Recognition of altronate oxidoreductase by a helical minibinder

A phenylalanine on one helix of altronate oxidoreductase from Klebsiella pneumoniae lay between two helices of a 64-residue minibinder, within a hydrophobic site bordered by charged side chains. The structures and binding effects described here were inferred by computation, not observed in experiments.

Target sequence: MPVAFQAGIDTVGEAMNDAEICAFVEKAIYDEIIPVLDLPRDELVSFASAVTGRFRNPYIKHQLLSIALNGMTKYRTRILPQLLAGQKAHGALPPRLTFALAALIAFYRGERDGESYPVQDDADWISRYQTLWARHRDGQMSTRELVTAVLSVADHWQQDLSQIPGLVELVTADLDAILTCGMRDAVKPLC

Starting binder: MSDDDDFKIYAAIDLLDLFMMFLSGDFDDFLEDDDFSEEERREMRRLGNRLKRRFKKRNPDYFQ

A model of the two together, with the target as the first chain:
């Protein structure tokens, strides 16, 4: 398990060479991120094409990305602003950025198929997710309650995300789909 | 394989983070640590620096 996370570059290449996963990434960038950046679209598209074209190169072998490290801070600082801007600009939540939040919450469950994998983040988040997912496994907390508990941590998000119209509902629906149907089936409508 | 699918999506989320990191911050370490050609490095720096200056001007409170 730890070796697979340290080889995250190979997984990035595999994701970009998987037609459905690549489509998810490209649609998130071109349809949800770029439109809210208030920069010339033609220049952003050229930049994104250069960056994503490089991700397809299977010979790039270094550890720029660590998918197991500090995901809560990464999302808050890098993705959340575009989610909020999209909601403000369009009156609708960006579906792929919102799915990414649901998938992030699922990652912090720390297991797959009965086998644990390490999750590295601030101790407060690790302890909080351990408590929330344990209660969820025991039937003491619904998926909606778990999502609400995560999104209401205003000290992390710098606002109470549970108050954003529709966000708890959509993240819950996406997380329930991941938990019951599996990641591939859950993401497929967004590919 | 559903397990591979999970980690492909987690990697996809990191690609979104990485795209924003390049746009809003310094990506020279990425360019130097990869075997980019000098022409690729020059083009990436030129375009990225222009976008970064405009991004910071229009979004002065945005941080990484």

That residue was target Phe47. Every mutation was made in the binder, and each mutant was compared with the baseline, the best design up to that point.

1. Asp5→Asn, Tyr10→Val and Leu16→Met, all in the first helix, gave a far poorer predicted binder. Asp5 had formed a salt bridge with target Arg184, Tyr10 had rested on target Phe107 and Met183, and Leu16 on target Ala28 and Ile29. The mutant could not be placed reliably, so the cause remained open.

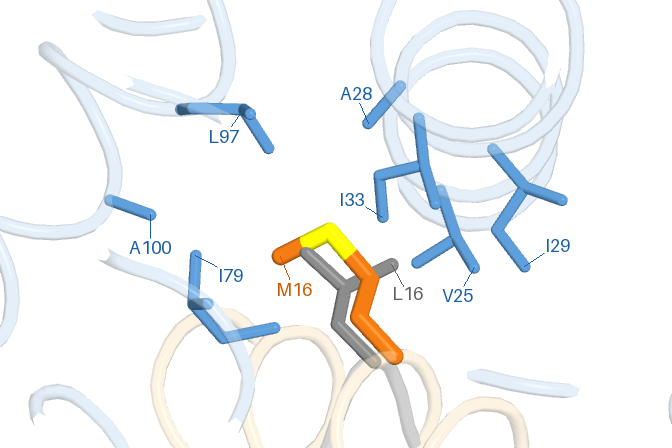
Leu16→Met near target Ala28 and Ile29, with the old side chain gray, the new one orange and target residues blue. Only one of the repeated predictions is pictured each time, with dashes for its possible hydrogen bonds; the discussion ignores those that don't recur across predictions.

2. With Phe7→Ser, Lys8→Gly and Tyr10→Leu, predicted affinity was much lower. In the first helix, Phe7 had contacted target Thr11, Arg112 and Tyr117, and Lys8 had paired with target Asp18. Removing two rings and a charge, while adding a helix-weakening glycine, offered several possible causes, but the modelled pose was too uncertain to distinguish them.

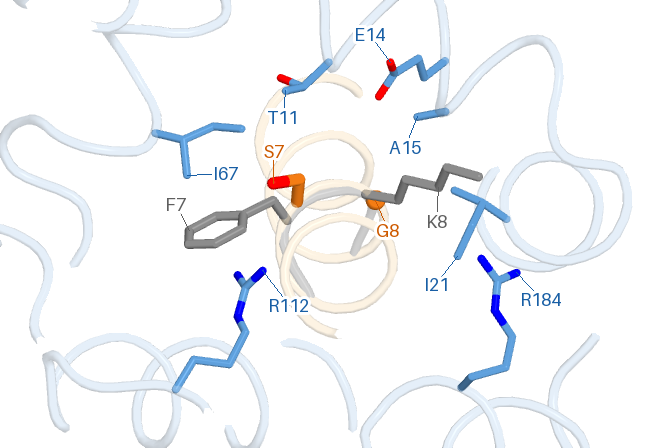
Lys8→Gly and Phe7→Ser near target Thr11, Ala15, Ile21 and Arg112.

3. Tyr10→Phe alone scored below the baseline. It removed only a hydroxyl, leaving the ring that had lain against target Phe107 and Met183. No trustworthy pose emerged, and the earlier contacts did not explain the decline.

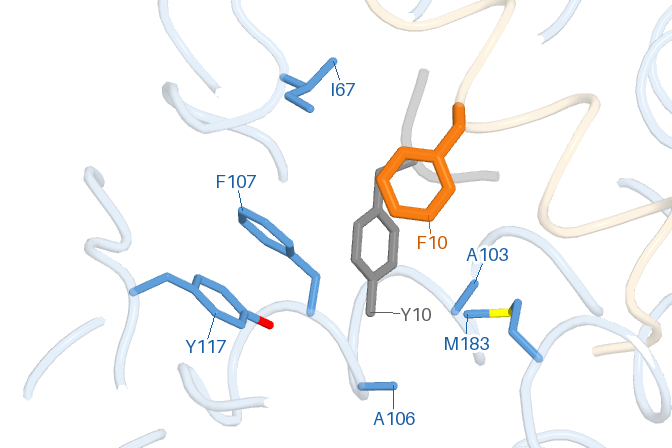
Tyr10→Phe, laid onto the earlier design's pose, near target Phe107 and Met183.

4. Lys8→His, Leu47→Asn and Arg54→Tyr together made a poorer predicted binder. Lys8 and, in the third helix, Arg54 had formed salt bridges with target Asp18 and Glu43 respectively, while Leu47 had covered target Ser46 and Phe47. The replacements were less suited to those roles, although the mutant's placement was too doubtful to confirm any loss.

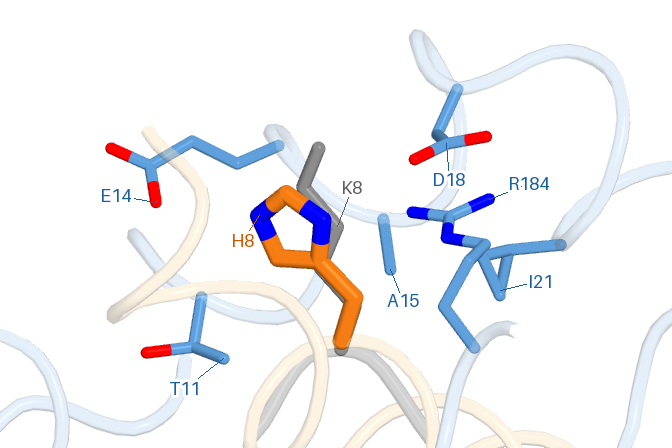
Lys8→His near target Glu14, Asp18 and Arg184.

5. Asn59→Tyr scored far above the baseline and replaced it. The asparagine, in the loop after the third helix, had made no lasting contact. Tyrosine packed against target Leu37 and hydrogen-bonded to the backbone of target Asp38; its ring and hydroxyl apparently suited a loop offering both nonpolar surface and polar backbone. Elsewhere, binder Ala12 gained contact with target Phe24.

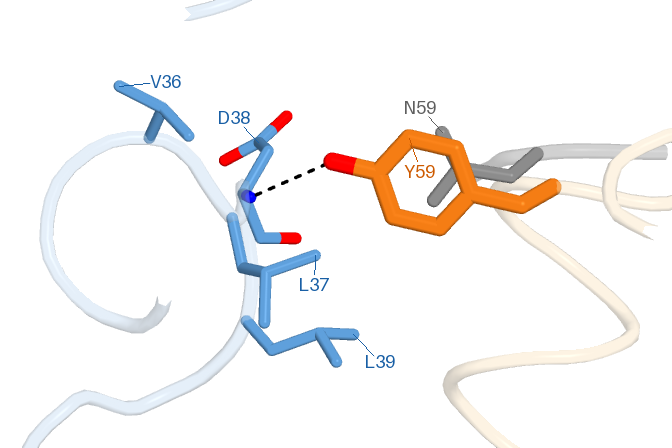
Asn59→Tyr beside target Val36, Leu37, Asp38 and Leu39.

6. Predicted affinity was higher with Asp33→Ala, which was carried forward. In the loop after the second helix, the aspartate had touched target Lys61, whereas alanine met target Tyr59. Binder Phe22 also reached that tyrosine, and binder Leu18 reached target Ile60. A small, uncharged side chain may have let these nonpolar surfaces settle together.

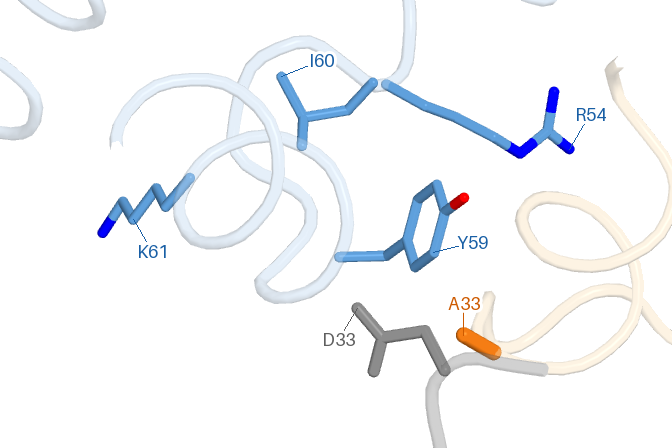
Asp33→Ala near target Tyr59, Ile60 and Lys61.

7. Phe63→Ile scored level with the baseline, which was retained. Near the binder's C terminus, the phenylalanine had only grazed target Arg78, and isoleucine likewise just brushed target Thr77. So peripheral a position probably had little to gain or lose.

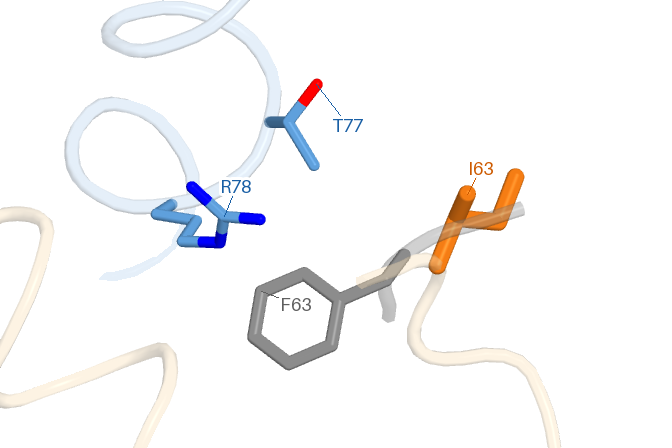
Phe63→Ile near target Thr77 and Arg78.

8. Phe55→Thr produced a far poorer predicted binder. The third-helix ring had packed against target Leu39, which the short, polar threonine scarcely reached, and contacts along the first helix shifted too. The size of the loss suggested that the ring might also have supported the binder's own fold.

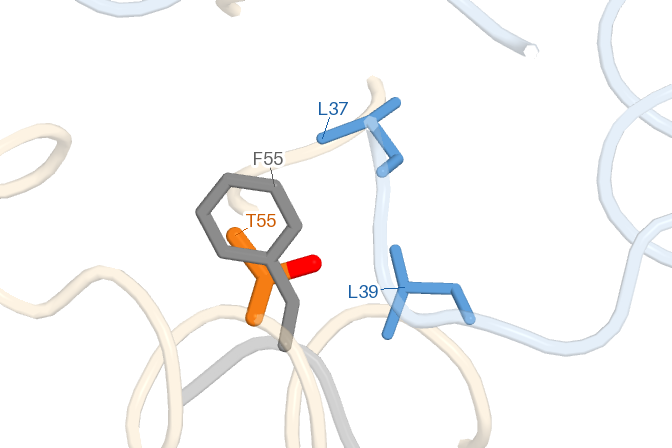
Phe55→Thr near target Leu37 and Leu39.

9. The mutant combining Ser2→Leu, Asp17→Phe and Asp34→Phe scored below the baseline. N-terminal Leu2 reached target Phe5, Phe107 and Tyr117, where serine had been nearly free. First-helix Phe17 added contacts with target Ile67, Tyr75 and Ile79 but lost the salt bridge to target Arg78, while loop residue 34 gave up polar bonds to target Arg54 and Asn57. The added nonpolar contact seemingly failed to repay the lost polar pairings.

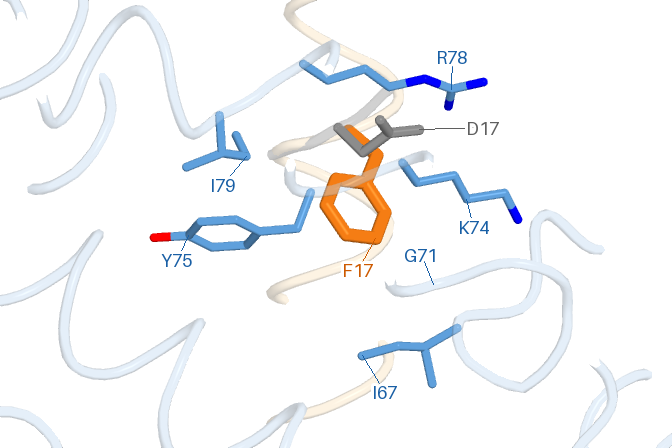
Asp17→Phe among target Ile67, Lys74, Tyr75, Arg78 and Ile79.

10. Ile13→Leu left predicted affinity essentially unchanged and was not kept. Both first-helix side chains packed against target Ala100 and Ala103, and leucine also touched target Leu104. This nonpolar patch appeared to accept either isomer.

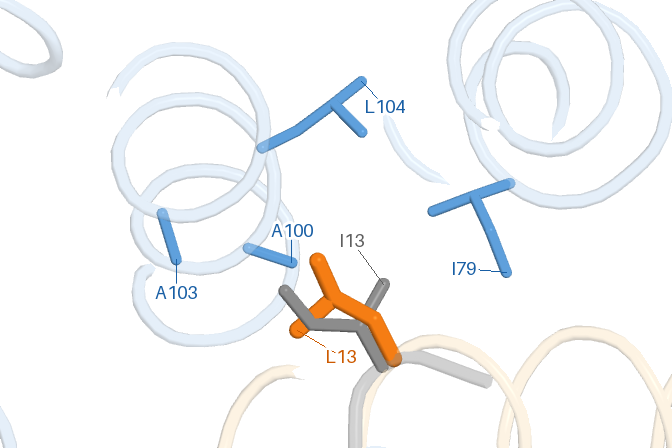
Ile13→Leu near target Ala100, Ala103 and Leu104.

11. Asp34→Phe on its own gave a poorer predicted binder. The loop aspartate had formed a salt bridge with target Arg54 and a hydrogen bond with target Asn57. Phenylalanine lay against target Arg54, Phe55 and Ile60 but could make neither bond, and binder Leu18 lost its contacts with target Ile60 and Gln63. This mutation could thus have accounted for at least part of the decline in mutant 9.

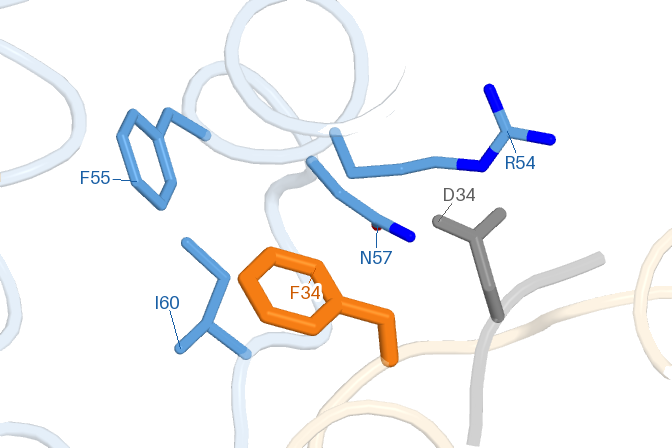
Asp34→Phe near target Arg54, Phe55, Asn57 and Ile60.

12. Predicted affinity was lower with Leu47→Asn. From the third helix, leucine had covered target Glu43, Ser46 and Phe47, whereas asparagine kept no consistent contact. The polar amide was presumably a poor partner for the aromatic ring, at least in this background.

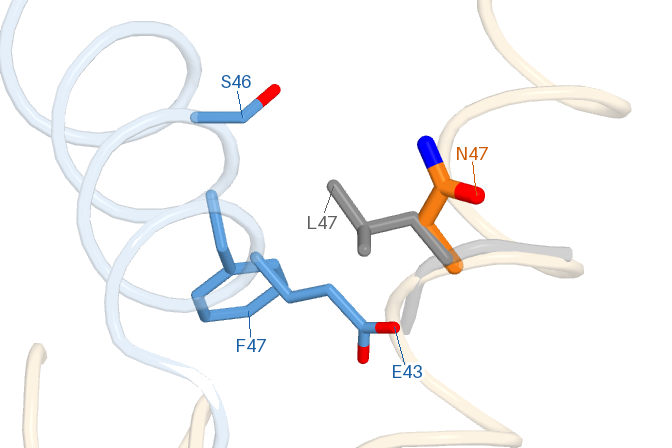
Leu47→Asn near target Glu43, Ser46 and Phe47.

13. Leu18→Trp scored below the baseline. The first-helix leucine had fitted against target Ile60 and Gln63, but tryptophan lay against target Phe55 and Leu65 instead. Binder Phe19 lost contact with target Val51, and binder Phe22 with target Tyr59, suggesting that the bulky indole disturbed neighboring packing.

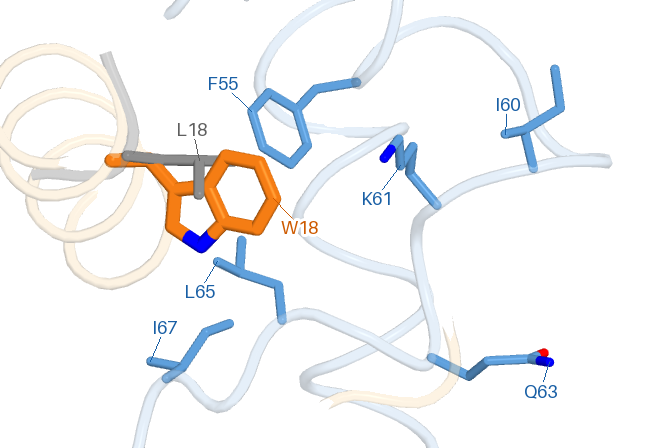
Leu18→Trp near target Phe55, Ile60, Gln63 and Leu65.

14. Phe30→His made a poorer predicted binder. The second-helix phenylalanine had nestled among target Val51, Arg54, Tyr59 and Ile60, while histidine merely skimmed target Gln63. Binder Phe22 also parted from target Tyr59 and Ile60. The smaller, more polar ring apparently could not hold this cluster together.

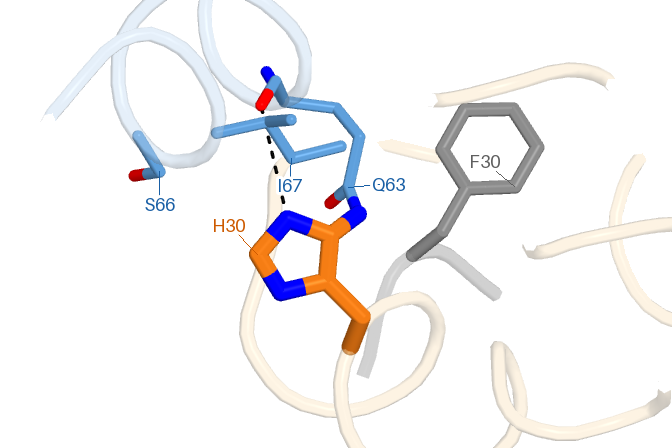
Phe30→His, with the old binder laid onto the new pose, near target Gln63, Ser66 and Ile67.

15. Asp3→Gly, Tyr10→Phe and Met21→Asp together gave a better predicted binder, which became the baseline. All three lay in the first helix. Position 3 remained marginal, and Phe10 added target Ile67 to its partners Phe107 and Met183. Unlike methionine, Asp21 formed a salt bridge with target Arg78, although binder Asp17 lost its own. No single mutation could be credited, particularly as Tyr10→Phe alone had been unfavorable in the starting design.

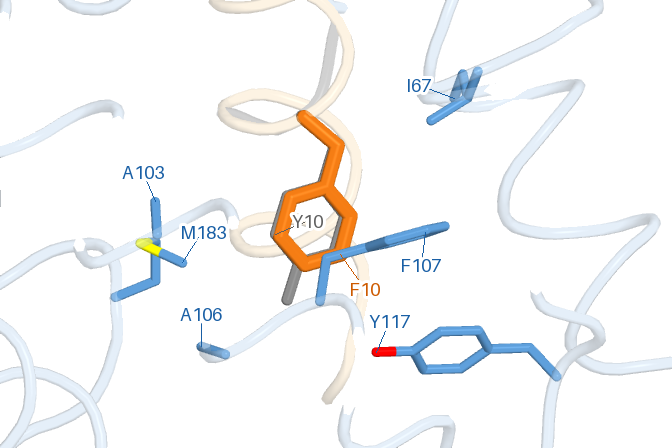
Tyr10→Phe among target Ile67, Ala103, Phe107 and Met183.

16. Predicted affinity was far lower with Asp5→Asn, Asp6→Ser and Phe19→Trp, again all in the first helix. Asn5 kept a hydrogen bond to target Arg184 but not the salt bridge, and Ser6 lost the bridge to target Arg112. Trp19 retained target Ile29, Ala48 and Val51 while adding Ile33, Ile34 and Phe47. Lost charge pairing, crowding by the indole, or both could have been responsible.

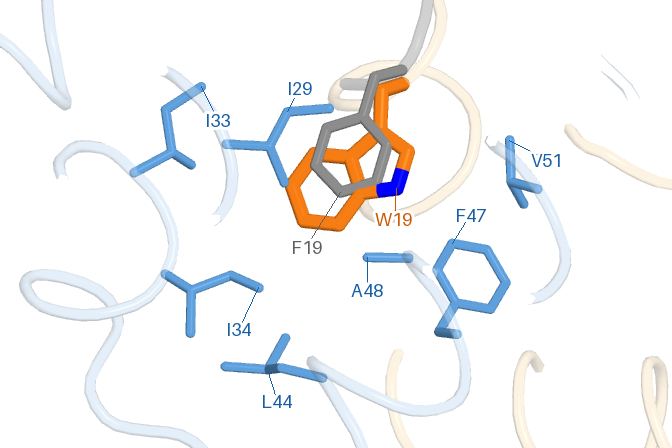
Phe19→Trp among target Ile29, Ile33, Phe47, Ala48 and Val51.

17. Lys8→Gly, Asp17→Phe and Asp35→Asn jointly scored below the baseline. Gly8 gave up the salt bridge to target Asp18, and in the loop Asn35 lost the hydrogen bonds to target Arg54 and Asn57. Phe17 again spread across target Ile67, Tyr75 and Ile79. As in mutant 9, broader packing came with lost polar bonds, so the phenylalanine's own effect remained unresolved.

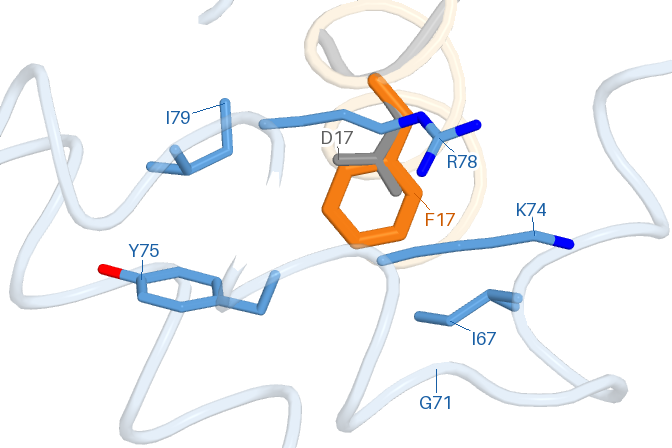
Asp17→Phe near target Ile67, Lys74, Tyr75 and Arg78.

18. With Phe7→Ile, Leu47→Asn and Arg54→Lys, predicted affinity was about the same, and the baseline stood. Ile7 kept target Ile67 and exchanged Gly8 and Tyr117 for Phe5, Thr11 and Arg112. Lys54 preserved the salt bridge to target Glu43, while Asn47 only brushed the leucine's former partners. The cost of Leu47→Asn in mutant 12 was either offset by the other mutations or smaller in this background.

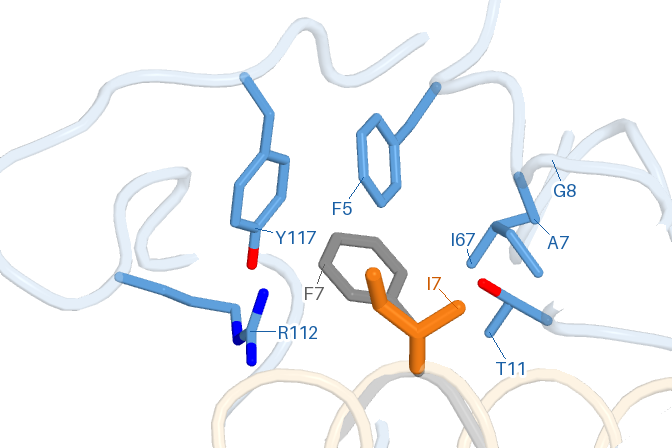
Phe7→Ile near target Phe5, Thr11, Ile67 and Arg112.

The best design was mutant 15, carrying Asp3→Gly, Tyr10→Phe, Met21→Asp, Asp33→Ala and Asn59→Tyr. It was a far better predicted binder than the starting design, with a confidently modelled interface.

Final binder: MSGDDDFKIFAAIDLLDLFMDFLSGDFDDFLEADDFSEEERREMRRLGNRLKRRFKKRYPDYFQ

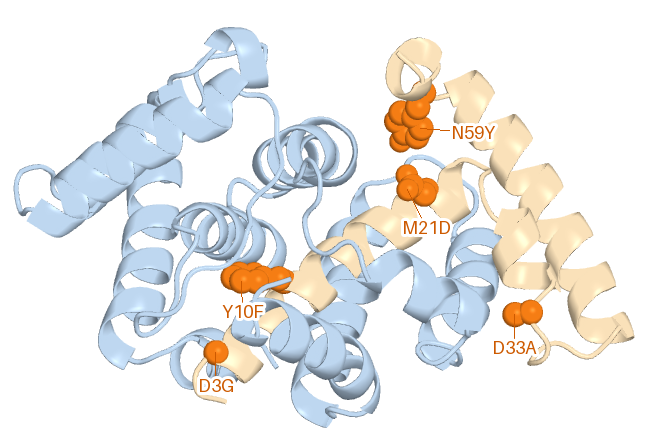
The whole final complex, with the target pale blue, the binder pale orange and side chains that differ from the start as orange spheres.

The predictions favored a hydrophobic first helix flanked by well-fitted side chains. On the binder, these included leucine at 18 against target Ile60, phenylalanine at 30 against target Val51 and Ile60, and isoleucine or leucine at 13. Binder Phe19, Phe22, Leu23 and, depending on context, Leu47 covered the surface around target Phe47 and Val51. Small, neutral Ala33 was preferred to aspartate. The largest effects of single mutations favored binder Phe55 and Tyr59 at the target's Leu37–Leu39 loop.

Around this core, the predictions favored complementary polar groups. Aspartate at binder position 34 had the clearest support. Acids at 5, 6 and 21, facing target Arg184, Arg112 and Arg78, and basic residues at 8 and 54, facing target Asp18 and Glu43, were changed only in combinations. The changes to avoid were trading polar pairs for hydrophobic bulk, enlarging Leu18, and replacing Phe30 or Phe55 with smaller polar residues.